# Designing a minibinder for a dipteran sulfurtransferase

The target is a sulfurtransferase from Diptera, possibly one domain of it.

Target sequence: MKRVYHTSTLLSIVGRRLLQAQQQQAPHNRVTKSISYALRSLAKMATYEEIKDVPNHPEVYLIDVRNKDELASTGAIPASINIPLPELEAAFKMPDNDFKTNFNRPKPTEETVLIFSCLKGGRAQKAADMAVEKGFKNAKPYPGSWTEWAQKEGL

Starting binder: VSARKRAQARELWKVLDEQERRKVRQAVRDYRREHPGASREEAFVAVMMEVMRLFARAFGLPTEPFQ

This is the structural model for those sequences.
């Protein structure tokens, strides 16, 4: 497919946002930082290749936020643990010993890489956003989730 | 259209203001006129990936994640 679009129109989006920031904000511009922060987050989204390598990285937590019956129906991604999205906040709040008992893994720290998966990516994104809000610095979604995993694995 | 690119495009869209969204919509229409076989989603993702790369350049960030 040949890609043709009006770069000058798109450049005006970037220029306008930067010009607004200079004129309306302190030197540490919240608007400019918000965009660059968003880009840094978007650049971290997990890929199928990263997920396929998870079994070689036991320190990484791959968390499937689907309900248990969904996993019973499809199977699970290797090395994943299941914490349904409605239970996720409580899982992060529980004492360390309770987490280990319930999930047979140590409770993750703020530095732990957390990758969230679901069926099609929507719940995974919500889970990652909640984890970042709770202080987990390395939380990110796998946007392809089970749908992409199954397709690439031939399932 | 990869699941990653679709997700990146949709998340950036949420942080754009209405003026920026109007410009993106116009660019999507222009893209589809010049690529009649492109779906609306393909055009949206293509335009948004370029917006991401342009913002990344402006902020001194790598563009490779948005290829």

All structures and binding effects here are computed; none is measured.

## The binder's tail and polar contacts

Round 1. What does p.Glu11Gln/p.Lys23Arg/p.Leu61Phe do to the starting binder?

Prediction: Computed binding goes down, so the start remains the parent sequence. In the binder's first helix, Gln11 removes a negative charge near target Asp129. In its second, Arg23 keeps lysine's contacts with target Thr9, Ser12 and Ile13. Phe61, in the tail, adds target Ser36, while binder Phe59 loses that contact. These modest shifts do not explain the decline.

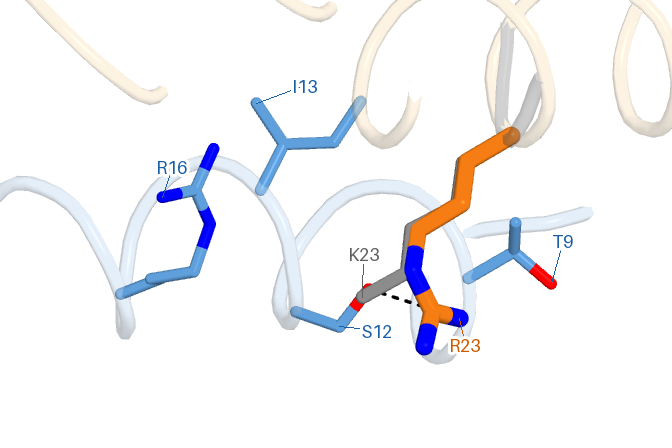
The p.Lys23Arg swap beside target Thr9, Ser12, Ile13 and Arg16, with the old side chain gray, the new one orange and target residues blue. Throughout, dashed lines are the polar contacts of just the one model drawn; the description keeps to bonds found in a majority of the models.

Round 2. How does p.Phe66Ala fare?

Prediction: Predicted affinity is far lower, and the binder has no reliable placement. In the parent sequence, this tail phenylalanine lies against target Leu39, Leu42 and Ala43. Alanine's methyl group probably leaves too much of that nonpolar patch uncovered.

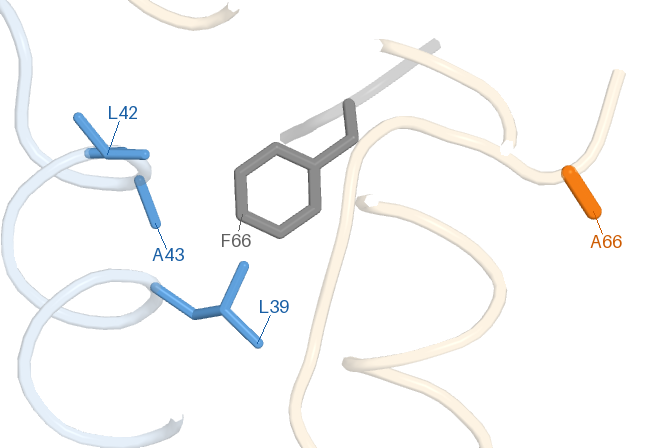
Overlay of p.Phe66Ala on the parent's pose, near target Leu39, Leu42 and Ala43.

Round 3. What follows from p.Gln8Glu/p.Leu61Met/p.Phe66Trp?

Prediction: Predicted binding is sharply reduced, with no dependable arrangement. Binder Gln8 hydrogen-bonds to the backbone of target Leu42, and glutamate lacks its side-chain donor. Both tail swaps also reshape residues touching target Leu39. Any of the three could be responsible.

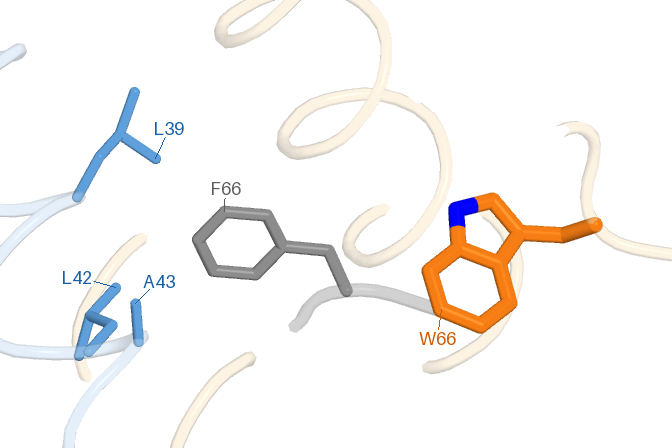
Overlay of p.Phe66Trp on the parent's pose, near target Leu39, Leu42 and Ala43.

Round 4. What is the effect of p.Asp30Asn/p.Glu42Ser/p.Leu61Gln?

Prediction: The set is predicted to be very damaging, leaving the binder's position uncertain. Binder Asp30 touches target His6, whereas binder Glu42 has no lasting contact. Replacing Leu61 with polar glutamine may weaken packing against target Leu39, though that swap is not tested alone.

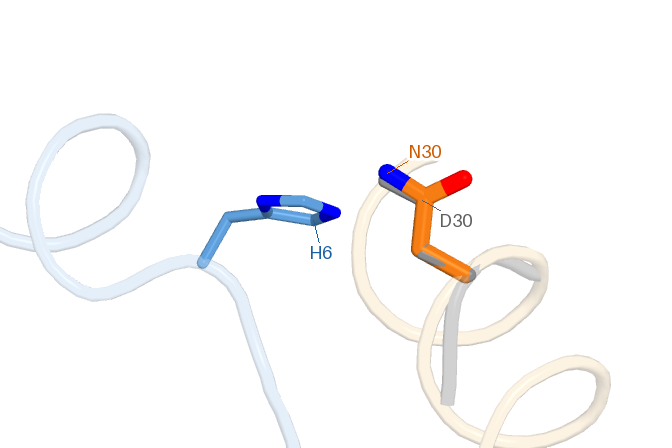
Overlay of p.Asp30Asn on the parent's pose, near target His6.

Round 5. How does the binder respond to p.Glu11Asp/p.Asp30Lys/p.Glu50Ile?

Prediction: Computed binding goes down steeply, and no trustworthy complex emerges. The swaps shorten a side chain touching target Leu42 and Gln125, reverse a charge beside target His6, and remove the group that hydrogen-bonds to target Tyr5. Their separate costs are unknown.

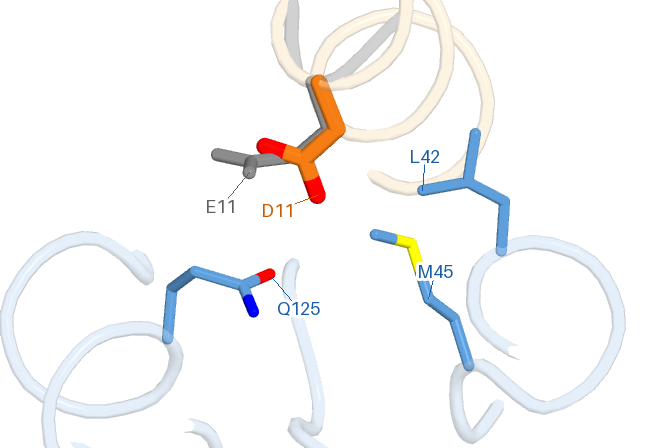
Overlay of p.Glu11Asp on the parent's pose, near target Leu42, Met45 and Gln125.

## Along the target's first helix

Round 6. What does p.Val51Leu do?

Prediction: Predicted binding is improved, and this variant becomes the parent sequence. Valine, in the binder's third helix, touches only target Leu10; leucine also reaches target Ile13. The extra carbon plausibly fills more of this hydrophobic face. Elsewhere, binder Glu34 gains a hydrogen bond to target His6.

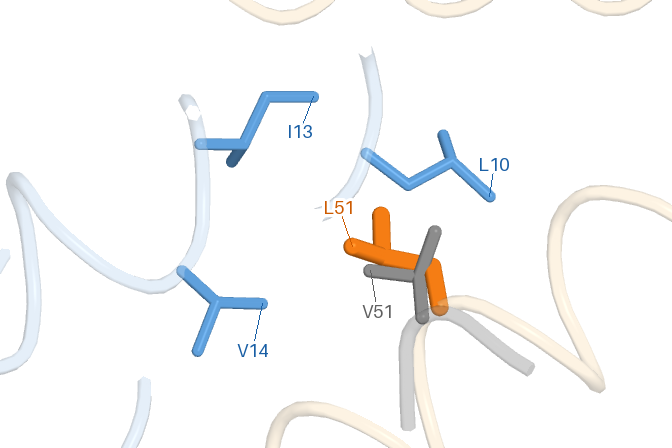
The p.Val51Leu swap beside target Leu10, Ile13 and Val14.

Round 7. Where does p.Glu34Lys/p.Ala46Val/p.Phe55Leu lead?

Prediction: Predicted affinity is much lower. Lys34 loses the hydrogen bond to target His6. Leu55 retains target Val14, Ile35 and Leu39 but gives up Ile13 and Arg17, and binder Glu20 loses its salt bridge to target Arg16. Together these losses seem to outweigh Val46's new contact with target Val4.

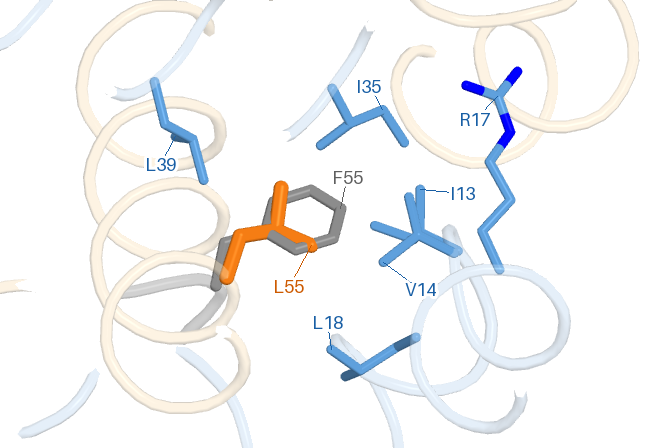
The p.Phe55Leu swap among target Ile13, Val14, Arg17, Leu18, Ile35 and Leu39.

Round 8. What happens with p.Asp17Asn/p.Glu20Gln/p.Val47Lys?

Prediction: Computed binding goes down heavily, and the binder sits differently. Neutral amides cannot keep the salt bridges from binder Asp17 to target Arg16, or from binder Glu20 to target Arg16 and Arg17. Gln20 instead hydrogen-bonds to target Gln22, while Lys47 leaves target Leu10. Both the lost acids and the charge placed at a nonpolar contact may contribute.

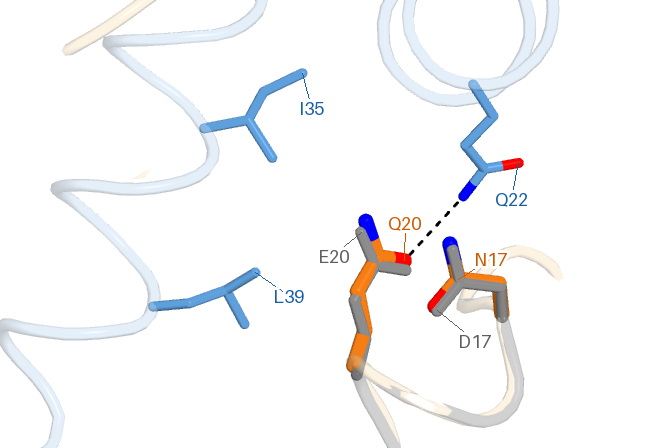
The p.Glu20Gln/p.Asp17Asn swaps near target Gln22, Ile35 and Leu39, with the old binder overlaid on the new pose.

Round 9. How does p.Leu12Met/p.Glu34Asp/p.Arg57Tyr compare?

Prediction: Predicted binding is reduced. Met12, like leucine, only grazes the target, and binder position 57 still makes no consistent contact. The shorter Asp34 trades the hydrogen bond to target His6 for contact with target Lys2. Binder Asp30 also leaves that histidine, so a looser hold there may be the cost.

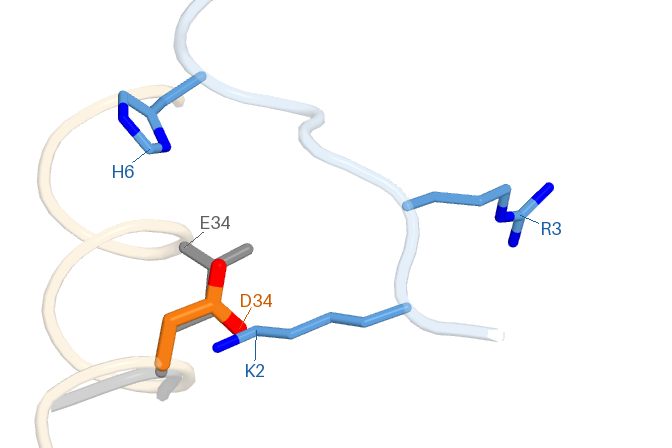
The p.Glu34Asp swap near target Lys2, Arg3 and His6, with the old binder overlaid on the new pose.

Round 10. What comes of p.Glu20Lys?

Prediction: This single swap is predicted to be severely damaging, and the binder finds no convincing placement. Glu20, in its second helix, pairs with target Arg16 and Arg17. Lysine presumably turns that attraction into repulsion.

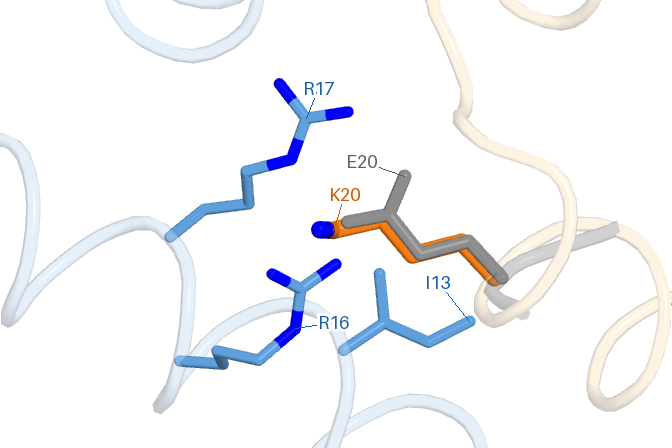
Overlay of p.Glu20Lys on the parent's pose, near target Ile13, Arg16 and Arg17.

## The binder's first helix and its neighbors

Round 11. What does p.Ala3Tyr/p.Met52Ile/p.Phe55Met do?

Prediction: Predicted affinity is higher, and all three swaps enter the parent sequence. Where alanine only brushes the target, Tyr3 meets target Gly144, Thr147 and Glu148 and hydrogen-bonds to Gln151. Binder position 52 switches from target Leu39 to Leu42, while flexible Met55 keeps target Ile35 and Leu39 but sheds phenylalanine's other contacts. Binder Arg4 gains hydrogen bonds to the backbone of target Ala43 and Met45. No single swap can claim the benefit.

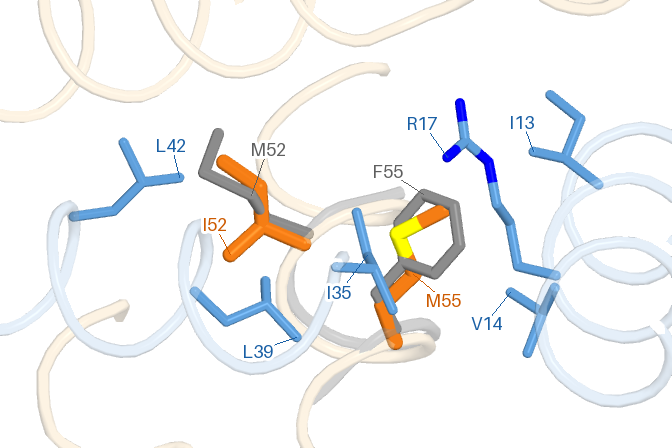
The p.Phe55Met/p.Met52Ile swaps among target Ile13, Val14, Arg17, Ile35, Leu39 and Leu42.

Round 12. What is the result of p.Arg4Thr/p.Glu20Lys/p.Lys23Gln?

Prediction: Predicted binding is greatly reduced, with no reliable docking position. Thr4 is probably too short for arginine's backbone hydrogen bonds, and Gln23 alters a contact with target Ser12. Yet the charge reversal at binder position 20 could suffice, as in round 10, so the other swaps cannot be judged.

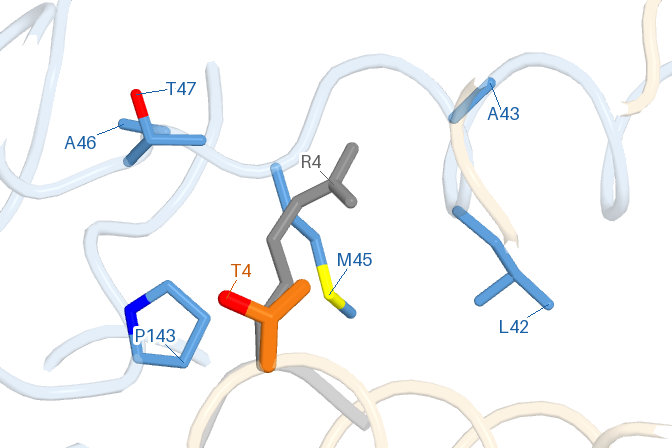
Overlay of p.Arg4Thr on the parent's pose, near target Ala43, Met45 and Thr47.

Round 13. How does p.Arg4Val/p.Tyr31Gln/p.Val47Trp fare?

Prediction: Computed binding goes down. Gln31 and Trp47 both pick up target Tyr5, and the tryptophan also spans target Thr9 and Leu10. Val4 touches target Pro143 but cannot replace arginine's hydrogen bonds, and binder Gln19 loses its bond to target Arg16. The added packing apparently does not compensate.

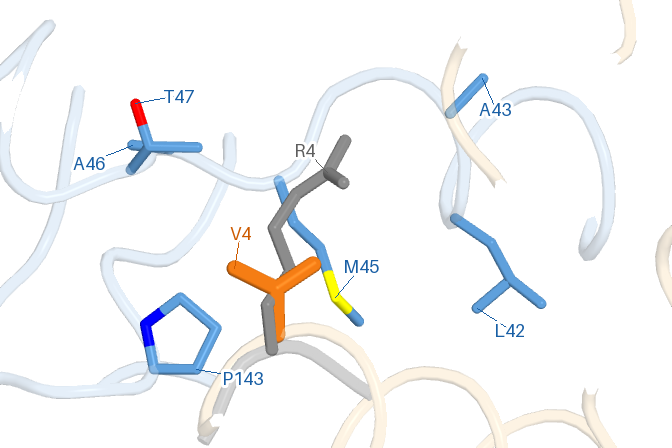
The p.Arg4Val swap near target Ala43, Met45, Thr47 and Pro143.

Round 14. What follows from p.Tyr3Ala/p.Leu12Phe/p.Lys23Asp?

Prediction: The combination is predicted to be advantageous and becomes the parent sequence. Ala3 surrenders tyrosine's contacts, so they appear dispensable here. Phe12 settles against target Ile35, Leu39 and Leu42, a nonpolar surface that leucine only skims. Asp23 loses the hydrogen bond to target Ser12 but still touches target Thr9 and Ile13. Fuller hydrophobic coverage is a plausible, though unisolated, explanation.

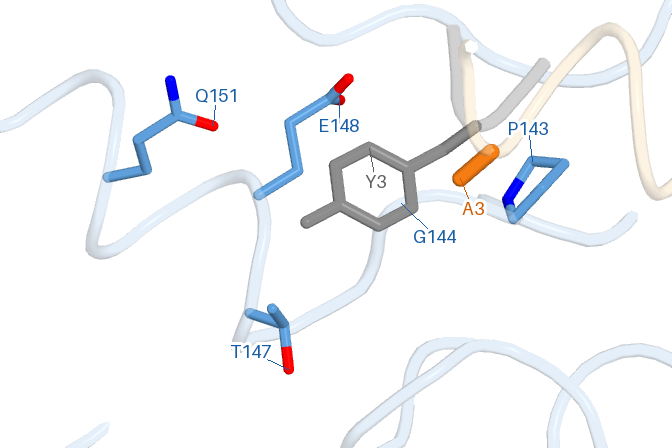
The p.Tyr3Ala swap near target Pro143, Gly144, Thr147, Glu148 and Gln151.

## The hydrophobic center and its rim

Round 15. What happens with p.Leu51Phe/p.Ile52Met/p.Met55Phe?

Prediction: Predicted affinity is lower. Phe51 adds target Val14, Met52 moves from target Leu42 to Leu39, and Phe55 loses target Leu39. The salt bridge between binder Asp17 and target Arg16 also disappears. Two added rings may crowd the center enough to disturb the rim.

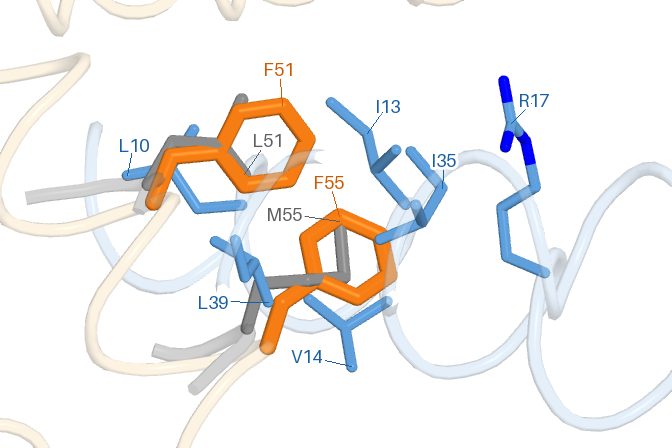
The p.Met55Phe/p.Leu51Phe swaps among target Leu10, Ile13, Val14, Arg17, Ile35 and Leu39.

Round 16. What is the effect of p.Ala3Arg/p.Phe12His/p.Ala58Ile?

Prediction: Computed binding goes down drastically, and the complex is poorly defined. His12 brings a more polar ring to target Ile35, Leu39 and Leu42. The other swaps add bulk where alanines lightly touch target Pro143 and Gly144, or Val14 and Leu18. Either polarity or crowding could be at fault.

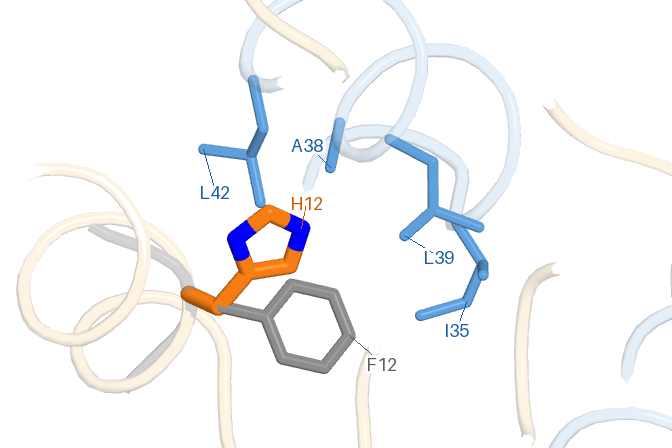
Overlay of p.Phe12His on the parent's pose, near target Ile35, Ala38, Leu39 and Leu42.

Round 17. How does p.Leu51Met compare?

Prediction: Predicted binding is essentially unchanged, and the parent sequence keeps leucine. Methionine touches the same target residues, Leu10 and Ile13. With round 6, this suggests that the site favors a nonpolar side chain longer than valine, branched or not.

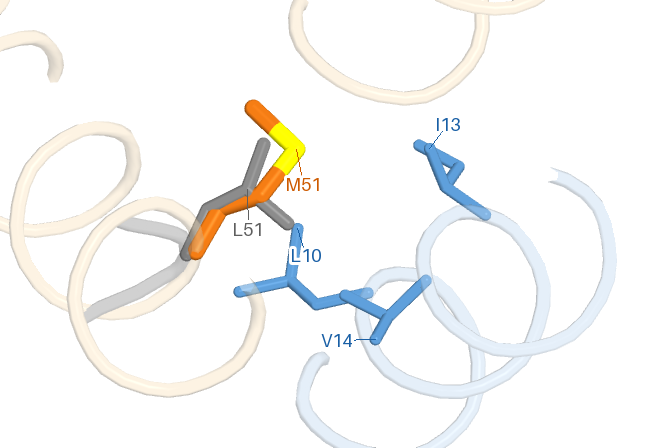
The p.Leu51Met swap beside target Leu10, Ile13 and Val14.

Round 18. What does p.Arg4Tyr/p.Glu20Ala/p.Leu54Ile do?

Prediction: Predicted binding is reduced, and the binder shifts. Tyr4 keeps a backbone hydrogen bond to target Met45 but not to Ala43. Ile54 holds target Leu11 while losing Leu10. Ala20 forfeits both arginine salt bridges, and binder Asp17 loses its own, so weaker charge pairing is a likely contributor.

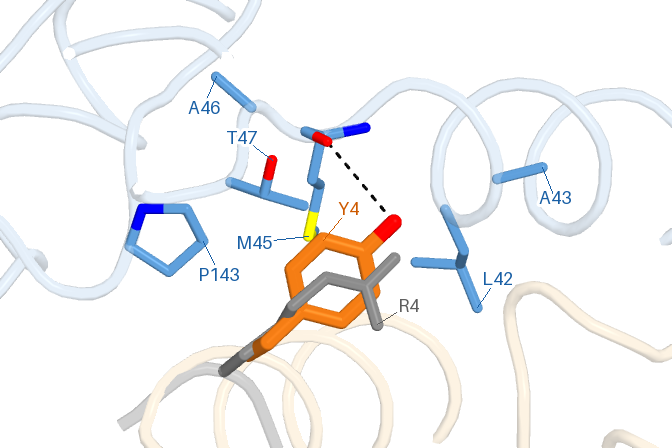
The p.Arg4Tyr swap near target Ala43, Met45, Ala46 and Thr47.

Round 19. Where does p.Gln8Trp/p.Val15Gln/p.Phe59Thr lead?

Prediction: Predicted affinity is far lower, with no credible placement. Small, polar Thr59 replaces a ring lying against target Arg17, Leu18, Ala21 and Ile35. Bulky Trp8 may disrupt the hydrogen bond to target Leu42, and Gln15 changes a residue whose backbone bonds to target Arg17. The blame cannot be divided.

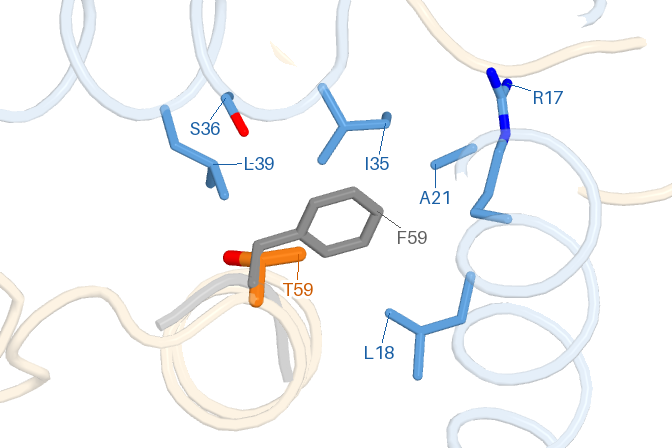
Overlay of p.Phe59Thr on the parent's pose, near target Arg17, Leu18, Ala21 and Ile35.

## What this target wants from a binder

The best design comes from round 14 and carries p.Leu12Phe/p.Lys23Asp/p.Val51Leu/p.Met52Ile/p.Phe55Met. Its interface is confidently modelled, and its predicted binding is far better than the starting binder's.

Final binder: VSARKRAQAREFWKVLDEQERRDVRQAVRDYRREHPGASREEAFVAVMMELIRLMARAFGLPTEPFQ

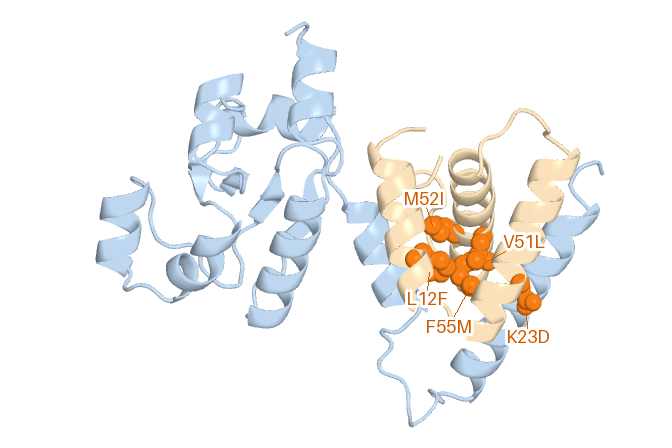
The whole final complex, with the target pale blue, the binder pale orange and side chains that differ from the start as orange spheres.

The predictions favor nonpolar coverage of two target helices. Binder Val47, Leu54 and leucine or methionine at 51 meet the face around target Leu10. Binder Phe12, Ile52, Met55, Phe59, Leu61 and Phe66 cover the surface from target Ile35 to Ala43. Single swaps support positions 51 and 66; the others rest on contacts and combined swaps.

Around this center, the predictions favor acids at binder positions 17 and 20, facing target Arg16 and, for Glu20, Arg17 too. They also favor keeping binder Arg4 and Gln8 as hydrogen-bond donors to the target backbone at Leu42, Ala43 and Met45.

The clearest changes to avoid are a positive charge at binder position 20 and a tiny side chain at 66. More tentatively, the predictions disfavor polar residues at binder positions 12, 47, 59 and 61, and phenylalanines at both 51 and 55.